# Refining a minibinder against the thioesterase YigI

The target is YigI, a bacterial thioesterase that acts on medium- and long-chain acyl-CoA. The binding site spans the edge and face of a β-sheet, together with a helix near the N-terminus.

Target sequence: MMVNEQFEMGRKALRAQAFSQLVGAELIAFDSGHVTLEIPIRDALLQQNGFVHGGVLSYAADNALTFVGGSVLGPNVLTSEYKINYLKPGIGDRLVAYGSVVYAGKRQAVCRCDVYVIAEDKADALCATAQGTIVTFESGGADTQAH

Starting minibinder, 64 residues: MERVIYGNLDIEIEREGDIAIVRVYYRLSGETLTLAILAEKLGSLPRMARHLDKVFRERLRAAQ

Structure prediction before any mutation:
Amino acid sequence: MMVNEQFEMGRKALRAQAFSQLVGAELIAFDSGHVTLEIPIRDALLQQNGFVHGGVLSYAADNALTFVGGSVLGPNVLTSEYKINYLKPGIGDRLVAYGSVVYAGKRQAVCRCDVYVIAEDKADALCATAQGTIVTFESGGADTQAH
Amino acid sequence: MERVIYGNLDIEIEREGDIAIVRVYYRLSGETLTLAILAEKLGSLPRMARHLDKVFRERLRAAQ
């Protein structure tokens, strides 16, 4: 599969996720072993003290892990588990989530995600880091047509 | 085709419409990565390169 075709499939998959549209996530870069998602920070994503809600950070990590795992396993994947550490408050203009692969087998991959918050005139801040296991699933004869 | 050096990374950039194909070579290990990026987001490549350099460096140290 050509690099631009994998990117367009990833963009289409992201657009098909209603929750990703609600959050405002954008696919910036994608191919086997790498994903970059961006999320513009807007008021709807903030918790009561003005920080990016922890759930948004968790969404960014979960989705980046699933995308990058899918980039080496194929499109029929799910997150089996992951752990996230919230390191710094998310204060800034946008989040950038970088996904990478630690290990790829035939039916599972271990992936990492680092989430940065970006603000004009400030150094990027690592606000969360995660590692998780992505697994293939059997569609049970109802494979790709249900999507 | 554009070529850029960023730290220990050699980066080749080939635009194909609204997508750019970015080929990354890490000089210290010989590891490579090819990815597509939105052409309008190429301004973020230095930031992305900084992260990739960290990933490749950590991978190299783990293999030693």
């Amino acid at each position: 599969m050509m690099v631009n075709e994998q990117f367009e499939m990833g963009r289409k998959a992201l657009r098909a996720q209603a929750f990703s549209q609600l959050v405002g996530a954008e696919l910036i870069a994608f191919d086997s072993g790498h994903v970059t998602l961006e999320i513009p920070i807007r008021d709807a994503l903030l918790q009561q003290n003005g920080f990016v809600h922890g759930g948004v950070l968790s969404y960014a990590a979960d989705n980046a892990l699933t995308f990058v795992g899918g980039s080496v396993l194929g499109p029929n994947v799910l997150t089996s588990e992951y752990k996230i550490n919230y390191l710094k408050p998310g204060i800034g203009d946008r989040l950038v989530a970088y996904g990478s692969v630690v290990y790829a087998g035939k039916r599972q991959a271990v992936c990492r995600c680092d989430v940065y918050v970006i603000a004009e005139d400030k150094a990027d801040a690592l606000c969360a880091t995660a590692q998780g296991t992505i697994v293939t699933f059997e569609s049970g004869g109802a494979d790709t047509q249900a999507h | 085709m554009e070529r850029v050096i960023y730290g220990n990374l050699d980066i080749e950039i080939e635009r194909e419409g609204d997508i750019a194909i970015v080929r990354v070579y890490y000089r210290l290990s010989g590891e490579t990565l090819t990815l597509a990026i939105l052409a309008e987001k190429l301004g973020s490549l230095p930031r992305m390169a900084r992260h990739l350099d960290k990933v490749f460096r950590e991978r190299l140290r783990a293999a030693q």

All structures and outcomes described here are computed predictions, and none comes from an experiment.

The binder's fourth strand pairs with the target's sheet through backbone hydrogen bonds to target Ile28 and Phe30. Nearby side chains meet target Val3 and Phe7, while the binder's helix crosses the sheet near target His34 and Tyr98. Each mutant is made from, and compared with, the best binder so far, called the working design. Mutations are always in the binder.

## 1. Positions 38, 50 and 51

The first mutant changes leucine 38 to methionine, arginine 50 to tyrosine and histidine 51 to tyrosine. On the strand, Leu38 touches target Phe7 and bonds to the Ile28 backbone. On the helix, Arg50 pairs with target Asp124 and His51 rests on target Tyr98.

Applied to the working design, the set is predicted to be binding-neutral and is not kept. Tyr51 adds contact with target Tyr116 and a hydrogen bond to Asp114, perhaps offsetting the salt bridge lost at position 50 and the backbone bond lost at 38.

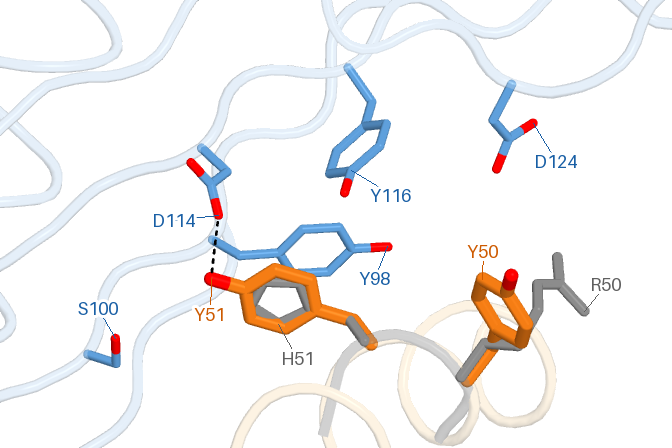
Histidine 51 and arginine 50 to tyrosine near target Tyr98, Asp114 and Asp124, with old side chains gray, new ones orange and target residues blue. Throughout, dashed lines are the polar contacts of just the one model drawn; a bond that most other predictions lack is treated as absent in the text.

## 2. Position 33

Leucine 33, a strand residue against target His34, changes to isoleucine. In the model, this variant looks like neither a better nor a worse binder than the working design, which stays. Ile33 also touches His34, suggesting that either branching pattern fits.

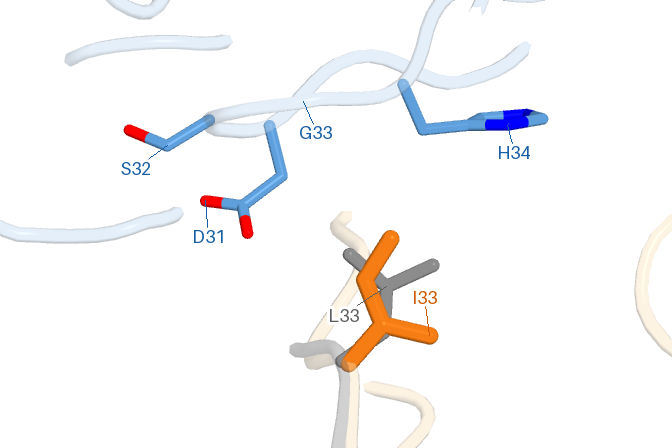
Leucine 33 to isoleucine beside target Asp31 and His34.

## 3. Positions 40, 52 and 62

This mutant changes glutamate 40 to serine in a loop, and leucine 52 to tyrosine and alanine 62 to arginine in the helix. Only Leu52 has a steady partner, target His34.

Predicted binding is impaired. Tyr52 only grazes target His34 and Tyr98, and the other two make no lasting contact. The larger ring may fit poorly, though its effect is not isolated.

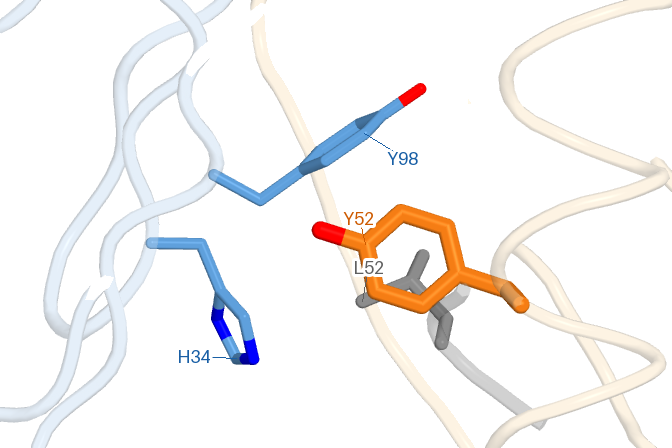
Leucine 52 to tyrosine near target His34 and Tyr98.

## 4. Positions 35, 36 and 38

Along the strand, leucine 35 changes to valine, and alanine 36 and leucine 38 to phenylalanine. Leu35 touches target His34, while the other two touch target Phe7 and supply the strand-pairing hydrogen bonds.

Together, these mutations are predicted to strongly disfavor binding. Val35 adds target Asp31 and both rings reach more of the target helix, but the backbone bond to target Ile28 disappears. The added bulk may pry the strands apart.

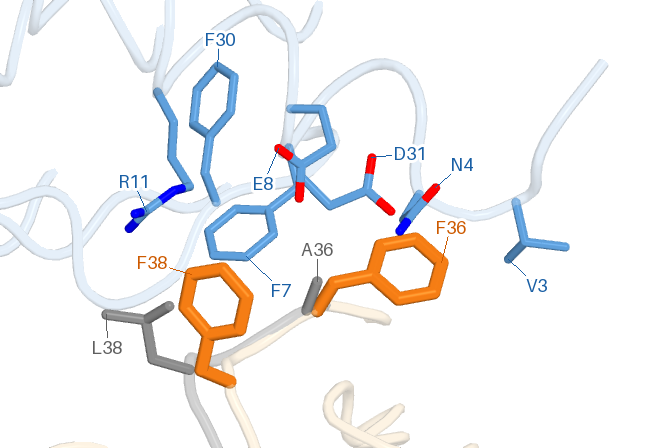
Alanine 36 and leucine 38 to phenylalanine near target Val3, Phe7 and Arg11.

## 5. Position 47

Arginine 47 changes to isoleucine. From the helix, Arg47 lies against target Ile118 and forms a salt bridge with target Asp124, despite the like charge of target Arg94 nearby.

The modelled variant looks like a much worse binder than the working design. Ile47 retains only the Ile118 contact, and binder Ala36 loses its backbone bond to target Phe30. The salt bridge may help position the whole binder.

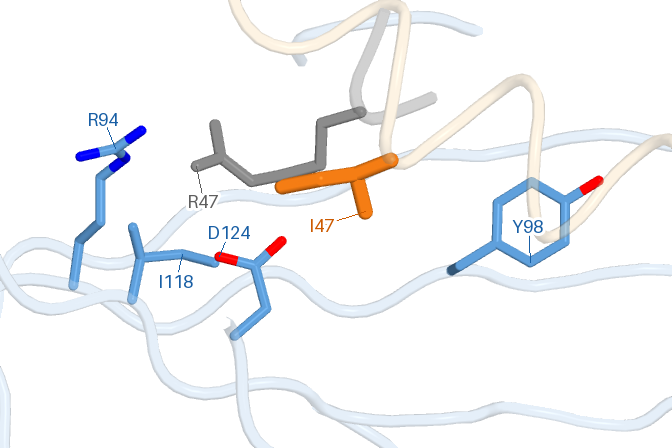
Arginine 47 to isoleucine among target Arg94, Ile118 and Asp124.

## 6. Position 40

Glutamate 40, a loop residue with no steady target partner, changes to arginine. Predicted binding is improved, and this mutant becomes the working design.

Arg40 forms a salt bridge with target Glu26, and neighboring binder Leu38 now packs against target Ile28. Reversing the charge probably turns an unfavorable approach between two acids into an attraction that secures the end of the strand.

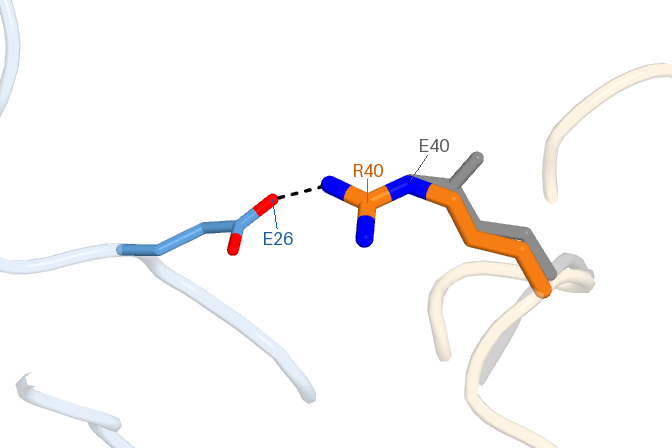
Glutamate 40 to arginine beside target Glu26.

## 7. Position 48

Methionine 48, which reaches from the helix to target Ala29, Thr36 and Tyr98, changes to isoleucine. Applied to the working design, the mutation is computed to favor binding and is carried forward.

Ile48 only brushes the sheet, while binder Leu35 shifts from target His34 to Ala29. These contacts do not readily explain the gain.

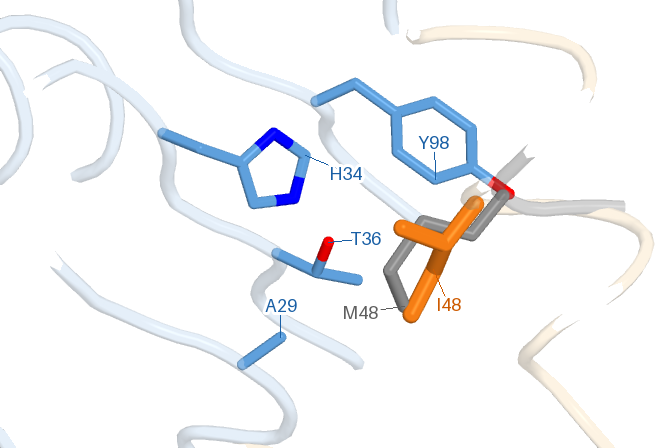
Methionine 48 to isoleucine facing target Ala29, His34, Thr36 and Tyr98.

## 8. Position 37

Isoleucine 37, on the strand against target Ala29, changes to methionine. The variant is expected to bind about as well as the working design and is not adopted. Met37 also reaches target Ile28, but binder Asp18 loses a salt bridge to target Arg11, so gains and losses may cancel.

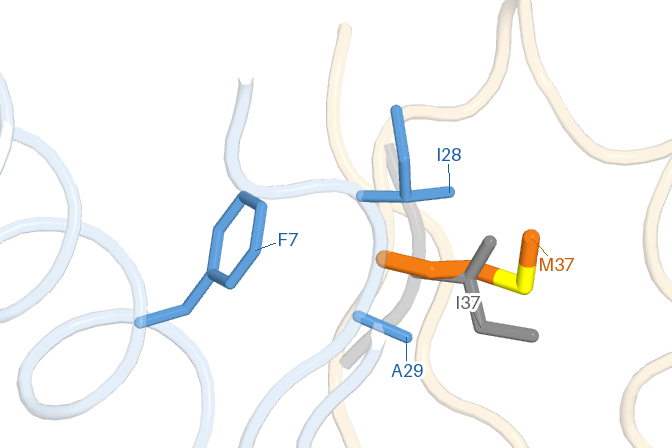
Isoleucine 37 to methionine beside target Ile28 and Ala29.

## 9. Position 40

Arginine 40, the partner of target Glu26, changes back to glutamate. Modelled binding is impaired. Glu40 finds no stable contact, and binder Leu38 also loses touch with Glu26. This reversal supports the charge-pairing explanation, now with Ile48 in the binder.

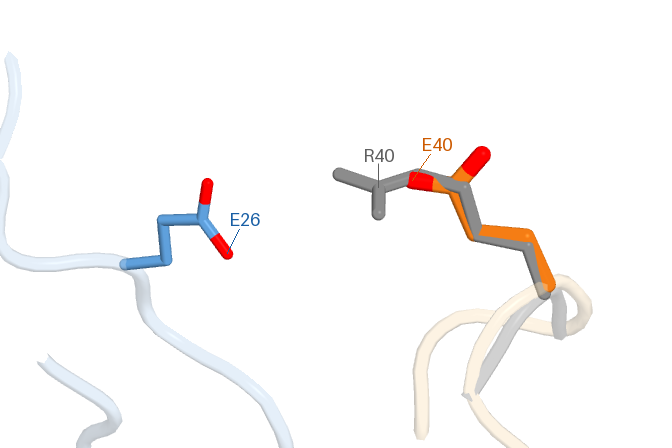
Arginine 40 to glutamate near target Glu26.

## 10. Position 40

Here arginine 40 changes to aspartate, again replacing the residue paired with target Glu26. The mutation is predicted to disfavor binding. Asp40 makes no lasting contact either, which suggests that the trouble is charge, whatever the length of the acid.

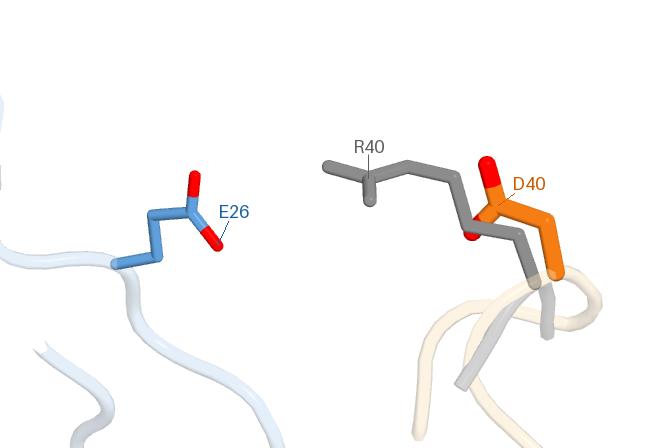
Arginine 40 to aspartate near target Glu26.

## 11. Position 41

Lysine 41 changes to arginine. In the loop, Lys41 lies across target Ile28 and pairs with target Glu38.

By prediction, the variant looks like a worse binder than the working design. Arg41 keeps both contacts and adds a salt bridge to target Glu26, but also approaches target Arg94. Repulsion there, or competition with binder Arg40 for Glu26, may outweigh the extra pairing.

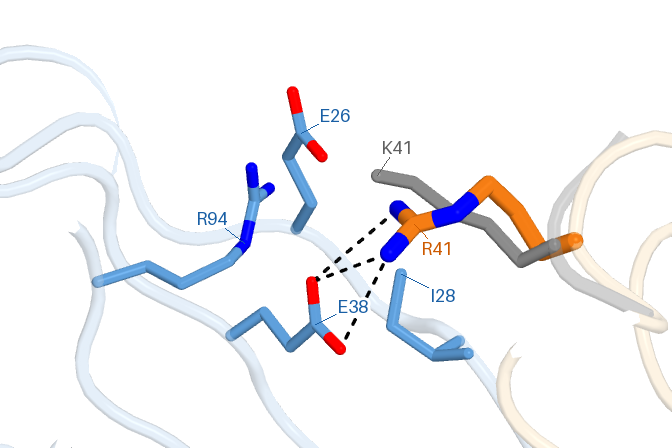
Lysine 41 to arginine among target Glu26, Ile28, Glu38 and Arg94.

## 12. Positions 35, 38 and 40

This mutant changes leucine 35 to arginine, leucine 38 to valine and arginine 40 to isoleucine. Between them, the old residues contact target Phe7, Glu26, Ile28 and Ala29.

Predicted binding is severely impaired. The binder cannot be placed reliably, so its new contacts are unknown. Removing the Glu26 salt bridge while altering two strand contacts is a plausible cause.

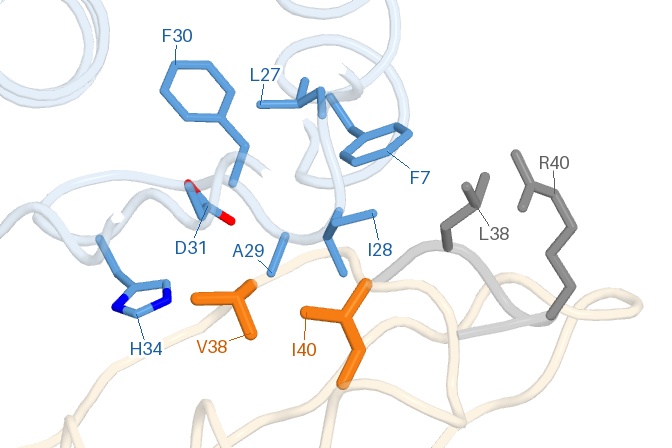
Leucine 38 to valine and arginine 40 to isoleucine, overlaid on the working design's pose with target Phe7 and Ile28.

## 13. Position 38

Leucine 38 alone changes to phenylalanine. Leu38 nestles among target Phe7, Glu26 and Ile28 and bonds to the Ile28 backbone.

Applied to the working design, this mutation is computed to disfavor binding. Phe38 touches target Phe7 and Arg11 but gives up the target strand. Methionine also loses the backbone bond in the neutral first mutant, so either companion mutations compensate there or the rigid ring carries an extra cost.

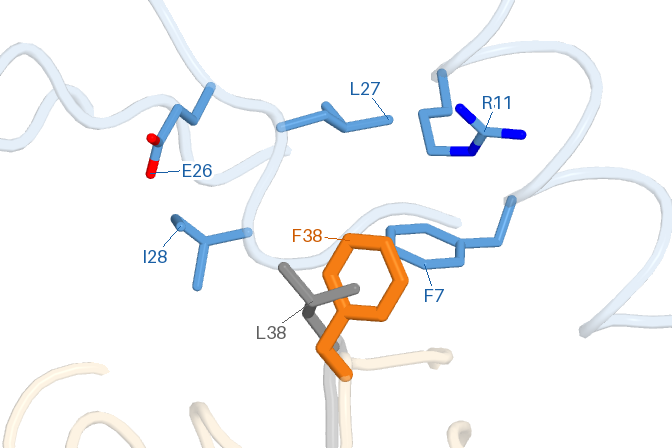
Leucine 38 to phenylalanine among target Phe7, Arg11, Glu26 and Ile28.

## 14. Positions 19, 36 and 38

Isoleucine 19, on the third strand, changes to threonine, alongside alanine 36 to tyrosine and leucine 38 to phenylalanine. All three old residues touch target Phe7.

The modelled variant looks like a far worse binder than the working design. Thr19 keeps Phe7, Tyr36 adds target Val3, Asn4 and Asp31, and Phe38 again lacks its backbone bond. The drop exceeds that of Phe38 alone, suggesting a further cost from crowding at 36, polarity at 19, or both.

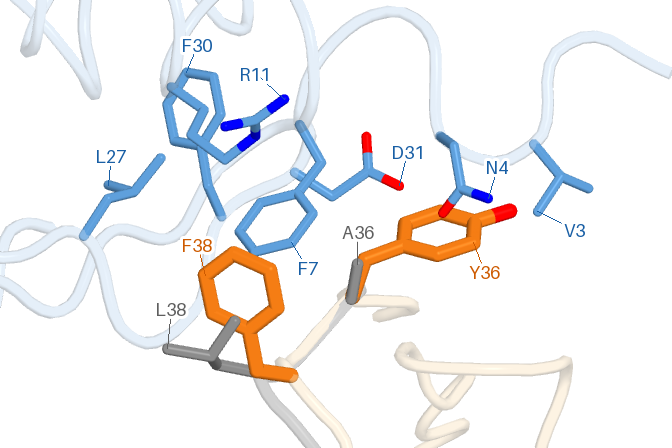
Alanine 36 to tyrosine and leucine 38 to phenylalanine near target Val3, Asn4, Phe7 and Arg11.

## 15. Positions 21, 40 and 47

Isoleucine 21 and arginine 40 change to alanine, and arginine 47 to tyrosine. Ile21 touches target Val3 from the third strand, and the arginines pair with target Glu26 and Asp124.

Computed binding is greatly impaired. Neither alanine holds a contact, and Tyr47 touches Asp124 without a charge to match it. Binder Arg50 picks up that acid, apparently too little to offset the combined losses.

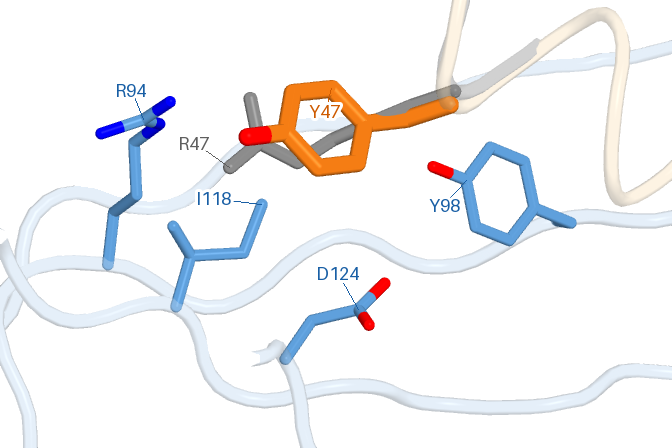
Arginine 47 to tyrosine near target Ile118 and Asp124.

## 16. Position 47

Arginine 47, which contacts target Ile118 and Asp124, changes to methionine. The mutation is expected to disfavor binding. Met47 lies against target Tyr98 and Ile118 but forms no salt bridge. Its flexible chain may mimic arginine's stem better than isoleucine does, yet both results point to a role for the charge.

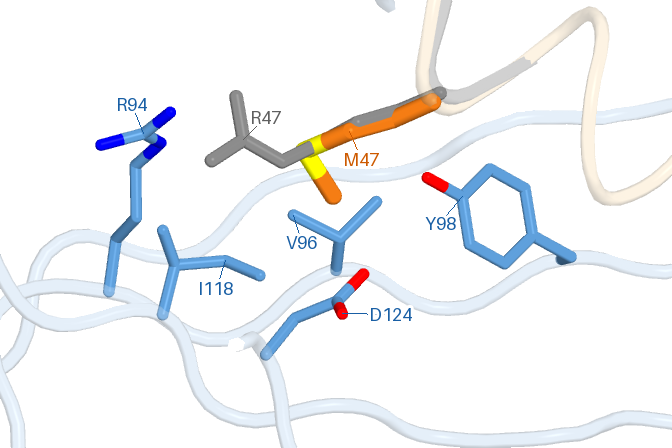
Arginine 47 to methionine among target Tyr98, Ile118 and Asp124.

## 17. Position 59

Arginine 59, which hydrogen-bonds from the helix to the backbone of target Val101, changes to phenylalanine. In the model, this variant looks like a worse binder than the working design. Phe59 merely skims target Val101 and Val102, and binder Val55 leaves target Ser100. The ring seems to offer little packing in exchange for the lost bond.

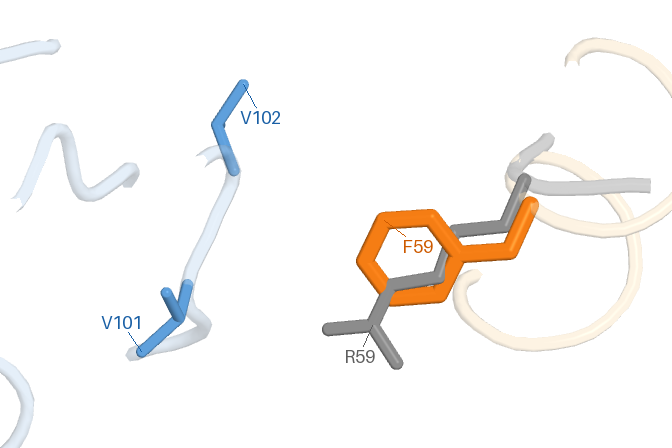
Arginine 59 to phenylalanine beside target Val101 and Val102.

## 18. Positions 35, 37 and 53

This mutant changes leucine 35 to glutamine, isoleucine 37 to methionine and aspartate 53 to glutamate. Both strand residues touch target Ala29, while Asp53 on the helix has no steady partner.

Predicted binding is improved, and all three mutations enter the working design. Gln35 contacts target Ala29, Phe30 and Asp31, and hydrogen-bonds to Asp31. Met37 stays on Ala29, Glu53 remains unengaged, and binder Arg59 loses its bond to target Val101.

An amide suits an acidic neighbor, and Met37 alone is predicted to be neutral, so Gln35 is a plausible contributor. No mutant isolates it, however, and the gain belongs to the set.

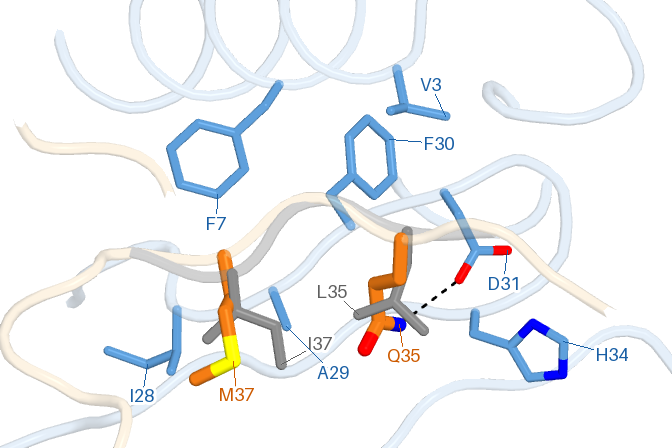
Leucine 35 to glutamine and isoleucine 37 to methionine along target Ala29, Phe30 and Asp31.

## 19. Positions 33, 41 and 47

Leucine 33 changes to phenylalanine, lysine 41 to arginine and arginine 47 to tyrosine. Leu33 lightly brushes target Asp31 and His34, while the other two pair with target Glu38 and Asp124.

The combination is predicted to strongly disfavor binding, and the model finds no dependable arrangement of the complex. Earlier single mutations cast suspicion on positions 41 and 47, but there are no contacts to confirm this.

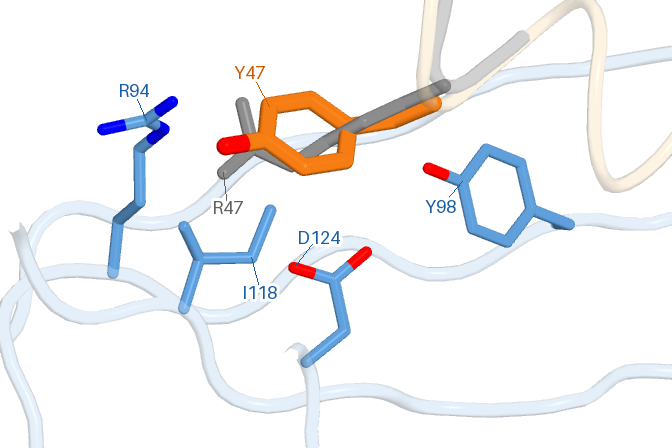
Arginine 47 to tyrosine with target Arg94, Tyr98, Ile118 and Asp124.

## The resulting design

Mutant 18 is the best overall, with a confidently modelled interface and far better predicted binding than the start. It carries leucine 35 to glutamine, isoleucine 37 to methionine, glutamate 40 to arginine, methionine 48 to isoleucine and aspartate 53 to glutamate.

Final sequence: MERVIYGNLDIEIEREGDIAIVRVYYRLSGETLTQAMLARKLGSLPRIARHLEKVFRERLRAAQ

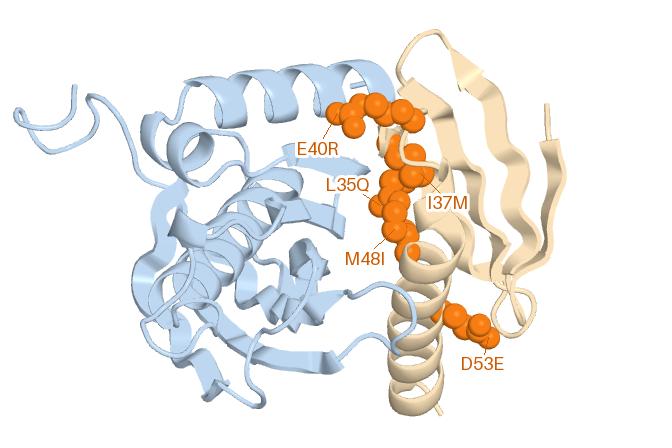
The final complex, with the target pale blue, the binder pale orange and side chains that differ from the start as orange spheres.

## What YigI wants from a binder

The predictions favor a binder strand paired with target Ile28 and Phe30, with small Ala36 and aliphatic Leu38 and Ile19 around target Phe7. They also favor isoleucine over methionine at binder position 48 and, as a set, Gln35, Met37 and Glu53. Positions 33 and 37 tolerate the similar hydrophobic residues tried.

Around this core, they favor positive side chains matched to acids: binder Arg40 with target Glu26, Lys41 with target Glu38, and Arg47 with target Asp124. Along the binder helix, His51 and Leu52 cover target Tyr98 and His34, while binder Lys54 and Glu58 pair with target Asp114 and Arg112.

In the binder, the predictions argue against acids at 40, arginine at 41, uncharged replacements at 47, and phenylalanine at 38 or 59. Aromatic rings at 36 and 52 are also suspect, although they appear only alongside other mutations.